The target was a DUF7673 domain-containing protein from Methylococcaceae, and the binder was an antibody Fv made of a VH and a VL domain. The site posed a mixed chemical problem. Its helices offered greasy side chains that reward close, water-excluding contact, but lysines, arginines and acids surrounded them, and a nearby loop added polar groups. A good binder had to cover the grease without stranding the charges. Every structure and every effect on binding described here was computed by a prediction model; none was measured at the bench. Residues are numbered sequentially along each chain. Each variant was compared with the reference, meaning the best design up to that point.

Target sequence: MAAYDPADTHEEDRNQAVNEFLHRLNAFDAERQSALEAGVPALGRLAKIAGGDTGQASKVRRFLLGLYNGPRFPFVLTELRGLDKQLFEDCMSVLRLDARATIKEVHQYFTNGSDLFEKWAKLESKR

Starting design, the first reference: VH: EVQLVESGGGLVKPGGSLKLSCAASGFSVRYYWMSWVRQTPEKRLEWVAMIKSYGDETYYPDSVKGRFTISRDNAKNTLYLQMSSLRSEDTAMYYCARIDYFGQFEYWGQGTLVTVSA VL: DIQMTQSPASQSASLGESVTITCLASQTILVILAWYQQKPGKSPQLLIYAASVLADGVPSRFSGSGSGTKFSFKISSLQAEDFVSYYCQQHFSSFTTFGGGTKLEIK

Co-folded model of the target and the binder:
């Protein structure tokens, strides 16, 4: 985000257009920031659940695997109906992170994320 | 239970060398990035080395680069720090730490003291 | 390198009070920030990661918040064992750094 103030120019039409462009960039940055603020902690909570062997853990793993590699791990969206409320809200925060911030692939937020997600894939293949 | 136990600290003169070890139990180090972190007498925490799971990449801050070498022996479940050309400012408690999900250190050893003085 | 400026360096408080400790990053670290407690003679212990997620077994009186460059750590209803040292850590860059620490002393 540039801090330059175009009001120092003599071109009022260009100043107006630049100000409108900067306003749209600021609004987009705010949405990205909000998605990151909620989404990264939510991803951490989901990752802790994903390591377990409950039905909730399996749904969370499949949800995260779907974000990681949709062609290999298609996710049935109606599985979300079975999640506890907090886990559902965390999934929504991660969807917003992945779709609206667009900074990293979901596994790239994690140290050794590829190994972690492939471990989860193995757990699901045994089911 | 996850445990990390450091050893190899001691008193050494400037310009000397020392090799630290960290024995891990309760988990397999091969699945984790590992780190050495030191705490100075002023109680400042400083990261000094990081190594990826397979040992394929290592990272160091400029303060120790070229003097310290982190390594791992995954078969022995052990992490090492080779320190050379030691200086008085390297005096610190040296901790072995496991790197977790987002790069935080969830498990630390008890530390091993390195004192560098004439 | 991303510098972490932690304040205050020391803080006095009474049992049952609340305190807030702040870390400022020299550039955005999103939410990739952790908080540690260190008791005298012991290694640091993780309390919070991802700015706000409590580590396993950490009492709910500990909380964290913030994003970007400004982060807060709060202890509510201080207990005797809480009067120790606290550190923040960023791991957003490959060159992780710590705040200078805060010593919490009983009044």
């Amino acid at each position: 985000m540039a801090a330059y103030d175009p009001a120092d120019t003599h071109e009022e039409d260009r100043n107006q257009a630049v100000n409108e462009f900067l306003h749209r960039l600021n609004a987009f940055d705010a949405e990205r920031q909000s998605a990151l603020e909620a989404g990264v902690p939510a991803l951490g909570r989901l990752a802790k659940i994903a390591g377990g062997d409950t039905g909730q853990a399996s749904k969370v793993r499949r949800f995260l695997l779907g974000l990681y590699n949709g062609p290999r791990f298609p996710f049935v969206l109606t599985e979300l109906r079975g999640l506890d409320k907090q886990l559902f809200e965390d999934c929504m925060s991660v969807l917003r992170l992945d779709a609206r911030a667009t900074i990293k692939e979901v596994h790239q937020y994690f140290t050794n994320g590829s190994d972690l997600f492939e471990k989860w894939a193995k757990l699901e293949s045994k089911r | 239970e996850v445990q990390l136990v450091e050893s190899g600290g001691g008193l050494v003169k400037p310009g000397g060398s020392l090799k630290l070890s960290c024995a891990a139990s309760g988990f397999s180090v091969r699945y984790y990035w590992m780190s050495w972190v030191r705490q100075t007498p002023e109680k400042r925490l400083e990261w000094v080395a990081m190594i990826k799971s397979y040992g394929d990449e290592t990272y160091y801050p400029d303060s120790v680069k070229g003097r310290f070498t982190i390594s791992r022996d995954n078969a022995k479940n052990t992490l090492y720090l080779q320190m050379s050309s030691l200086r008085s400012e390297d005096t610190a408690m040296y901790y072995c730490a496991r790197i977790d999900y987002f790069g935080q250190f969830e498990y630390w050893g008890q530390g091993t003291l390195v004192t560098v003085s004439a | 390198d991303i510098q972490m400026t932690q304040s205050p360096a020391s803080q006095s408080a009474s049992l049952g009070e609340s305190v807030t400790i702040t870390c400022l990053a020299s550039q955005t670290i999103l939410v990739i920030l952790a908080w540690y407690q260190q008791k005298p003679g012991k290694s640091p212990q993780l309390l919070i990661y991802a700015a706000s997620v409590l580590a396993d077994g950490v009492p709910s009186r500990f909380s964290g918040s913030g994003s970007g460059t400004k982060f807060s750590f709060k202890i509510s209803s201080l207990q005797a064992e809480d009067f120790v040292s606290y550190y923040c850590q960023q791991h957003f860059s490959s060159f992780t750094t710590f705040g200078g620490g805060t010593k919490l002393e009983i009044k």

### VH F102Y + VL Y49N

VH Phe102, in CDR-H3, lay against target Val40, Leu43, Gly44, Tyr109 and Phe110. VL Tyr49, a framework residue, rested on target Lys48. The first mutation added a hydroxyl to the phenylalanine ring; the second replaced an aromatic ring with a short amide.

The model gave this variant a large predicted loss, so the reference stayed. Neither new residue was placed reliably enough for its contacts to be read. A polar group in a greasy pocket and a lost ring over Lys48 could each have hurt, but the pair cannot be separated.

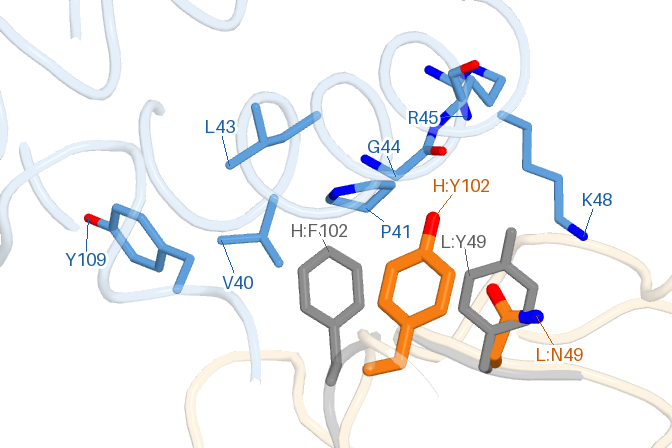
VH F102Y and VL Y49N, with the old side chains in gray, the new ones in orange and target residues, including Val40, Leu43, Lys48 and Tyr109, in blue. These views use one predicted model apiece and draw its polar contacts as dashes; the text goes by what most predictions agree on, which may be fewer bonds.

### VL V31P

VL Val31, in CDR-L1, made a hydrophobic contact with target Val40. Proline is also nonpolar, but its ring stiffens the backbone.

This variant was far more likely to bind, by the model, and became the new reference. Pro31 kept the Val40 contact while the whole pose shifted. VL Leu30 now reached target Lys104 and Tyr109, and VL His91 hydrogen-bonded to Thr111. In exchange, VH Tyr31 lost a backbone hydrogen bond to Asn112, and VH Ile99 lost its contact with Thr111. Proline's rigidity may have favored a better loop shape.

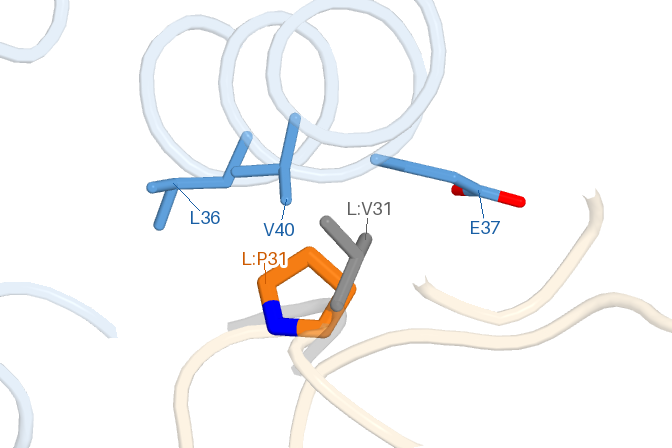
VL V31P, with the old binder laid onto the new pose, near target Leu36, Glu37 and Val40.

### VL Q27Y + VL T28H

Both positions sit in CDR-L1. VL Gln27 hydrogen-bonded to target Asn19, while VL Thr28 touched Leu22 and hydrogen-bonded to Asn26. The mutations brought in two larger, aromatic side chains.

Predicted binding was about level with the reference, which was kept. Neither Tyr27 nor His28 held a lasting contact with the target. The original polar contacts may therefore have been worth little in the model, perhaps because water can satisfy such groups equally well.

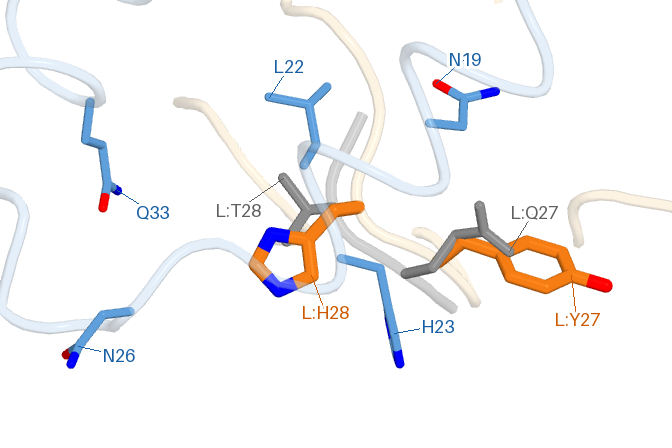
VL Q27Y and T28H, with target Asn19, Leu22, His23, Asn26 and Gln33.

### VH Y54M + VL S94I

VH Tyr54, in CDR-H2, only grazed target Asp115, and VL Ser94, in CDR-L3, only grazed Glu11. Both mutations put a purely hydrophobic side chain near an acid.

The change was predicted to weaken binding, and the reference stood. Met54 and Ile94 found no stable partners. Elsewhere, VH Ile99 regained Thr111, VL Leu30 gained Leu36 and VL Ile32 gained Val40, but Leu30 lost Lys104, VL His91 lost its hydrogen bond to Thr111 and VL Phe92 lost Asn15. Grease beside acidic groups is a plausible cause, though the two mutations were not tested apart.

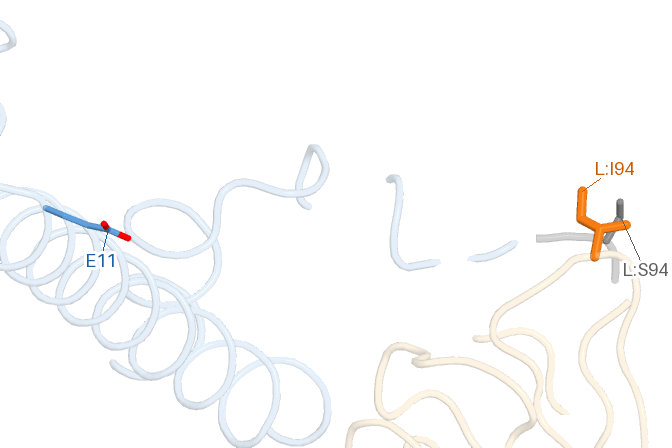
VL S94I, with target Glu11.

### VH Y54L + VL A50P

VH Tyr54 still brushed target Asp115. VL Ala50, in CDR-L2, lightly touched Val40 and Pro41. Here leucine replaced the tyrosine, and proline replaced the alanine.

The model predicted a large loss, and the reference was retained. Leu54 had no steady contact. Pro50 settled more fully against Val40 and Pro41, and VL Tyr49 gained a hydrogen bond to Lys48, yet the pose moved and VL Phe92 left Asn15. The added hydrophobic contact evidently did not compensate; the rigid proline may have disturbed its loop, but the loss of Tyr54 could also have contributed.

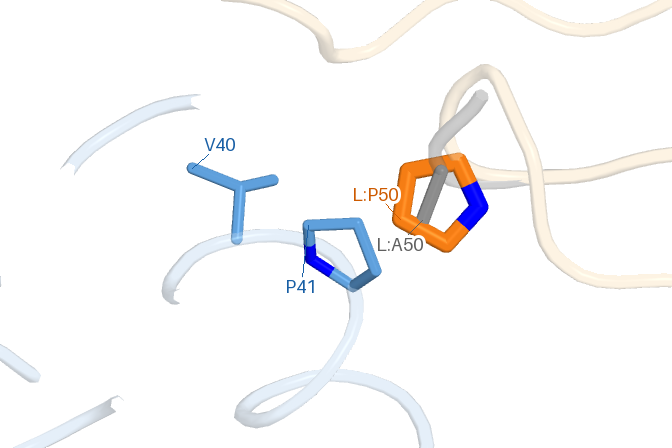
VL A50P, with target Val40 and Pro41.

### VH Y31D

VH Tyr31, in CDR-H1, made only slight contact with target Asn112. Aspartate is much smaller and carries a negative charge.

This variant was predicted to strengthen binding, by a clear margin, and it became the new reference. Asp31 still only skimmed Asn112. Nearby, VH Tyr54 came to rest on Asp115, while VH Trp33 lost its contact with Asn112. The smaller side chain may have given its neighbors room to rearrange, but these modest contact changes do not really explain the gain.

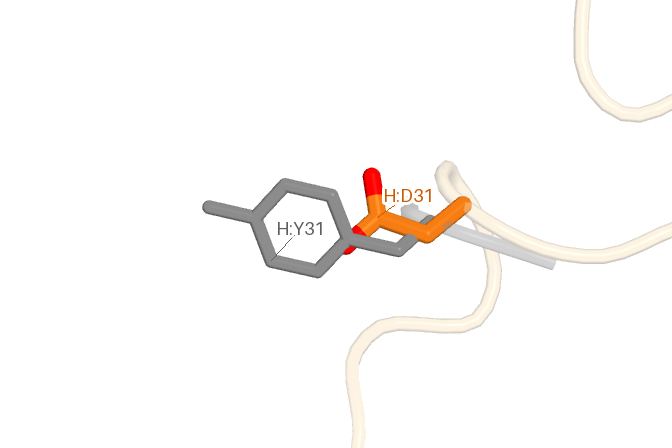
VH Y31D, with no target residue close enough to be drawn.

### VL F92W + VL S93G

These neighbors sit in CDR-L3. VL Phe92 lay against target Asn15 and Asn19, and VL Ser93 hydrogen-bonded to Asn15. One mutation enlarged an aromatic side chain; the other removed a side chain altogether.

By the model, binding was essentially unchanged, so the reference remained. Trp92 kept both asparagines and added Val18, whereas Gly93 had nothing with which to replace the hydrogen bond. The larger ring may have offset that loss, or neither contact may have counted for much.

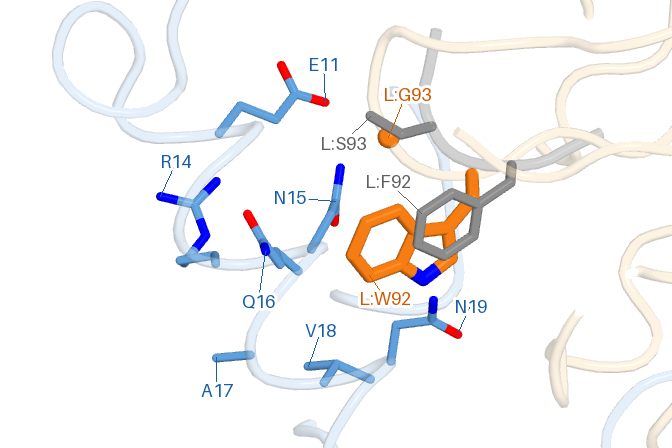
VL F92W and S93G, with target residues including Glu11, Asn15, Val18 and Asn19.

### VL Y49Q + VL A50M

VL Tyr49 made light contact with target Gly44 and Lys48, and VL Ala50 with Val40 and Pro41. The first mutation exchanged a ring for a flexible amide, and the second lengthened a very small side chain.

The variant was less likely to bind, by the model, and was not carried forward. Gln49 grazed only Lys48; Met50 touched Val40, Pro41 and Gly44, all weakly. The pose shifted: VH Tyr101 gained Asn112 and Leu116 but lost Ala47 and its hydrogen bond to the backbone of Gly44, and VH Phe102 lost Val40. Methionine's extra bulk may have pushed the domains out of place, though the missing ring is an equally open explanation.

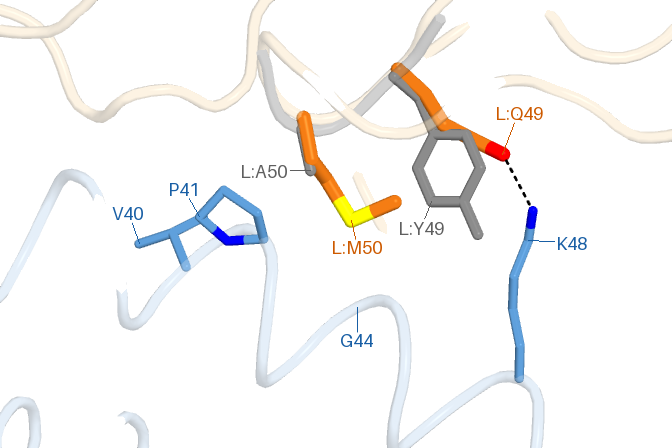
VL Y49Q and A50M, with target Val40, Pro41, Gly44 and Lys48.

### VH W33H + VL F92N

VH Trp33, in CDR-H1, lay against target Thr111, and VL Phe92 covered Asn15 and Asn19. Histidine kept a smaller aromatic ring at the first position, while asparagine gave up the ring at the second.

The predictions showed no real difference, and the reference held. His33 moved to Asn112, and Asn92 had no steady contact. VH Tyr101 gained Leu116 but lost its hydrogen bond to the Gly44 backbone. The polar loop may accept either ring at position 33.

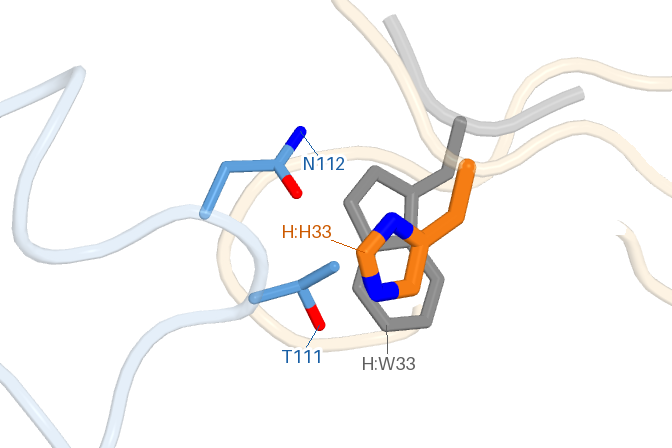
VH W33H, with target Thr111 and Asn112.

### VL V53D

VL Val53, in CDR-L2, touched target Pro41 and Arg45. Aspartate swapped a hydrophobic side chain for an acidic one beside that arginine.

Predicted binding stayed about the same, as did the reference. Asp53 kept both neighbors and added a salt bridge with Arg45. That attraction may simply have balanced the cost of pulling a charged group out of water.

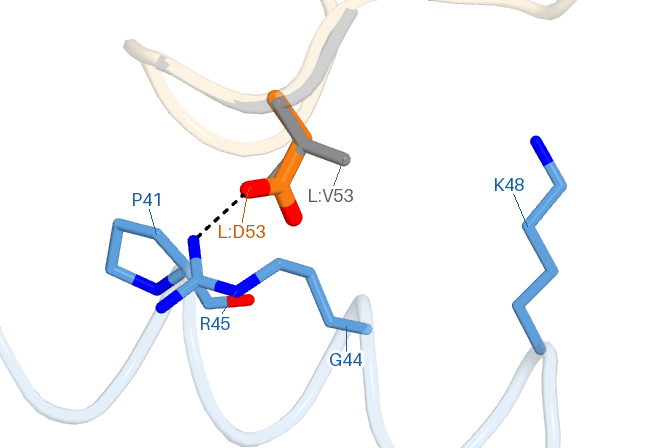
VL V53D, with target Pro41, Gly44, Arg45 and Lys48.

### VL I29Y + VL L30G

In CDR-L1, VL Ile29 barely met target Leu22, but VL Leu30 was well buried against Leu22, Ile103, Lys104 and Tyr109. The mutations enlarged the first residue and stripped the side chain from the second.

A large predicted loss followed, and the reference was unchanged. Neither new residue held a stable contact. VH Tyr101 gained Leu116 but lost its hydrogen bond to the Gly44 backbone. Glycine cannot fill a hydrophobic pocket, which probably mattered, although I29Y may have added to the damage.

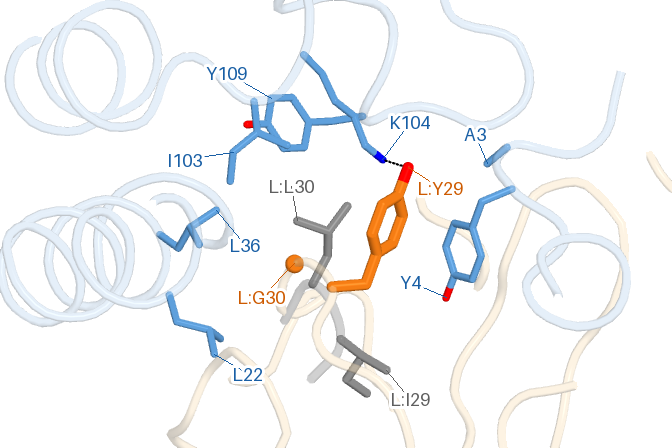
VL I29Y and L30G, with target residues including Leu22, Ile103, Lys104 and Tyr109.

### VL L54F

VL Leu54, in CDR-L2, used its backbone to hydrogen-bond to target Lys48. Phenylalanine changed the side chain but left that backbone group in place.

The model saw no meaningful change, and the reference was kept. Phe54 made the same backbone hydrogen bond. Farther away, VL Phe92 gained Lys104, while VH Tyr101 lost its hydrogen bond to the Gly44 backbone. A contact made by the backbone would be expected to tolerate a new side chain.

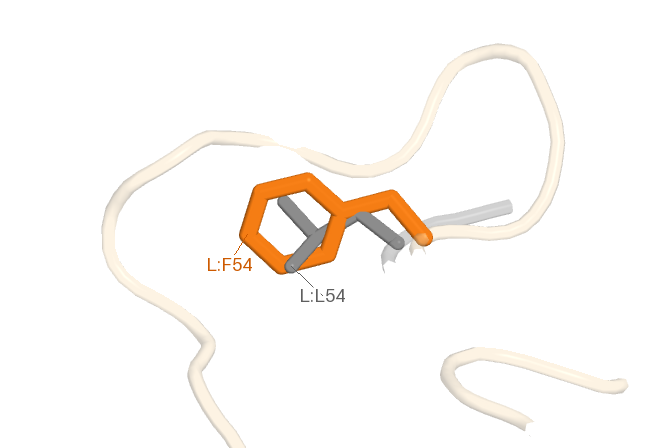
VL L54F, with no target residue close enough to be drawn.

### VH F102I

VH Phe102 again covered target Val40, Leu43, Gly44, Tyr109 and Phe110. Isoleucine is smaller and lacks the ring, but it is still hydrophobic.

Binding was predicted to be about equal, and the reference did not change. Ile102 kept only Phe110 from the earlier set. Staying nonpolar may have been enough here, though the contacts alone would have suggested a cost.

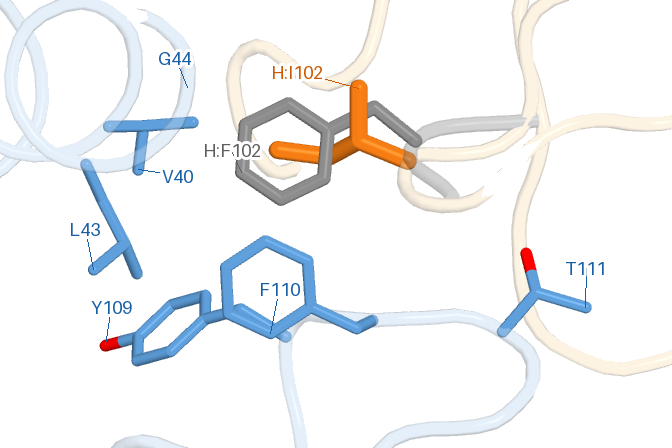
VH F102I, with target residues including Val40, Leu43, Tyr109 and Phe110.

### VH Y101M

VH Tyr101, in CDR-H3, hydrogen-bonded through its side chain to the backbones of target Gly44 and Lys48. It also lay on Ala47 and Phe110 and shared a backbone-to-backbone hydrogen bond with Thr111. Methionine could not replace the hydroxyl.

The outcome was no clear predicted gain or loss, so the reference stayed. Met101 kept Ala47, Phe110 and the backbone link, and VL Leu30 gained Leu36. The preserved hydrophobic contact may have made up for the missing side-chain hydrogen bonds.

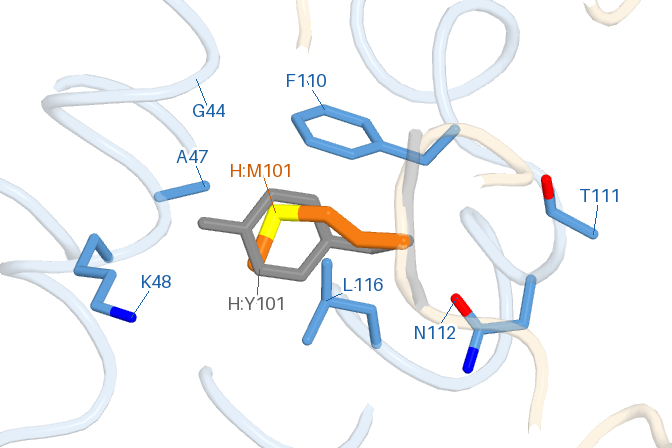
VH Y101M, with target residues including Gly44, Ala47, Lys48, Phe110 and Thr111.

### VL S93T

VL Ser93 hydrogen-bonded to target Asn15. Threonine retained the hydroxyl and added a methyl group.

The two designs were predicted to bind about equally, and the reference was retained. Thr93 made the same hydrogen bond, as its shared hydroxyl would suggest, and the extra methyl brought no visible advantage.

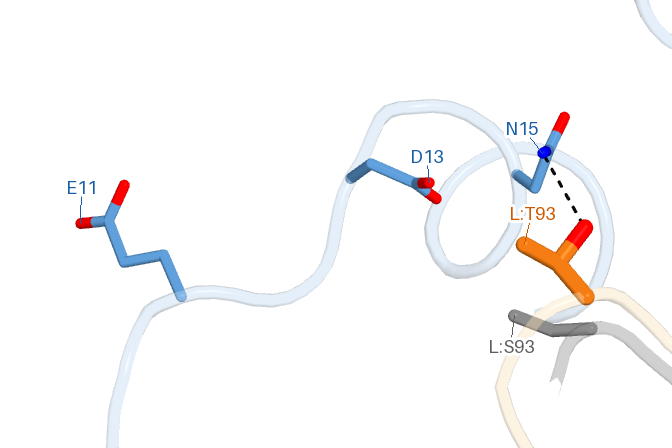
VL S93T, with target Glu11, Asp13 and Asn15.

### VH S28T + VH Y101L

VH Ser28, in CDR-H1, had no steady target contact. VH Tyr101 had the hydrogen bonds and hydrophobic contacts described for Y101M. This time leucine took its place, alongside a threonine at position 28.

The pair was predicted to strengthen binding, again clearly, and replaced the reference. Thr28 still touched nothing steadily. Leu101 covered Ala47, Lys48 and Phe110 and kept the backbone link to Thr111. New salt bridges joined VH Lys65 to Glu11, and VH Asp100 and Glu106 to Lys48. VH Tyr54 lost Asp115, VH Phe102 lost Val40, and VL Asp56 lost its salt bridge with Lys48. Better charge pairing may have helped, but the contributions of the two mutations remain unresolved.

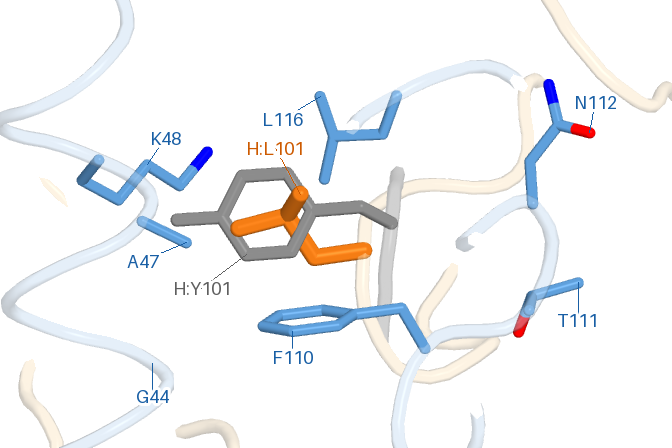
VH Y101L, with target residues including Gly44, Ala47, Lys48, Phe110 and Thr111.

### What this target wants from a binder

The last reference was the best design overall, with a large predicted gain over the start. It carried VL V31P, VH Y31D, VH S28T and VH Y101L.

Final design: VH: EVQLVESGGGLVKPGGSLKLSCAASGFTVRDYWMSWVRQTPEKRLEWVAMIKSYGDETYYPDSVKGRFTISRDNAKNTLYLQMSSLRSEDTAMYYCARIDLFGQFEYWGQGTLVTVSA VL: DIQMTQSPASQSASLGESVTITCLASQTILPILAWYQQKPGKSPQLLIYAASVLADGVPSRFSGSGSGTKFSFKISSLQAEDFVSYYCQQHFSSFTTFGGGTKLEIK

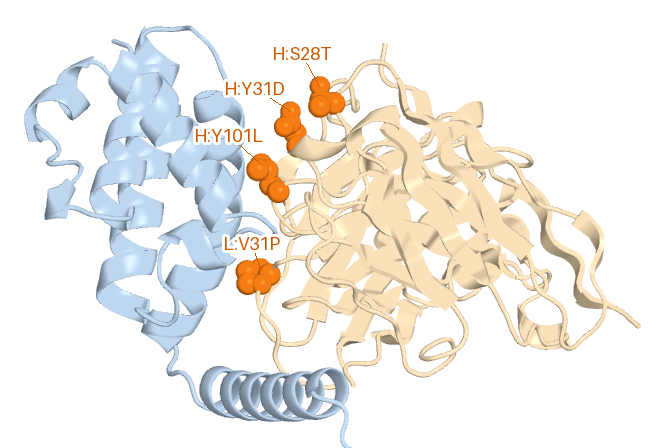
The whole final complex, with the target in pale blue, the binder in pale orange and the side chains that differ from the start as orange spheres.

The predictions favor a hydrophobic core with charges paired around it. VL position 30 appears to want a greasy side chain such as leucine, which in the final model met Phe21, Leu25, Leu36, Lys104 and Tyr109; removing it coincided with a large loss, though alongside I29Y. Proline at VL 31 has the clearest support, because it was tested alone. VH 102 accepted phenylalanine or isoleucine; tyrosine there is doubtful, having failed only in a pair. VH 101 also suits a nonpolar residue: methionine matched tyrosine, and leucine did better together with S28T.

Around that core, acids facing Lys48 and basic residues facing Glu11 look useful, as does VH Glu57, which paired with Arg14 in the final model. Aspartate at VH 31 was favored on its own, for reasons the contacts leave unclear.

It seems wise to keep tyrosine at VL 49 and alanine at VL 50, since every change tried there belonged to a losing pair. The same caution covers replacing VH Tyr54 with leucine or methionine, or VL Ser94 with isoleucine. By contrast, VL 27, 28, 53, 54, 92 and 93 tolerated the changes tried, leaving them freer for other design needs.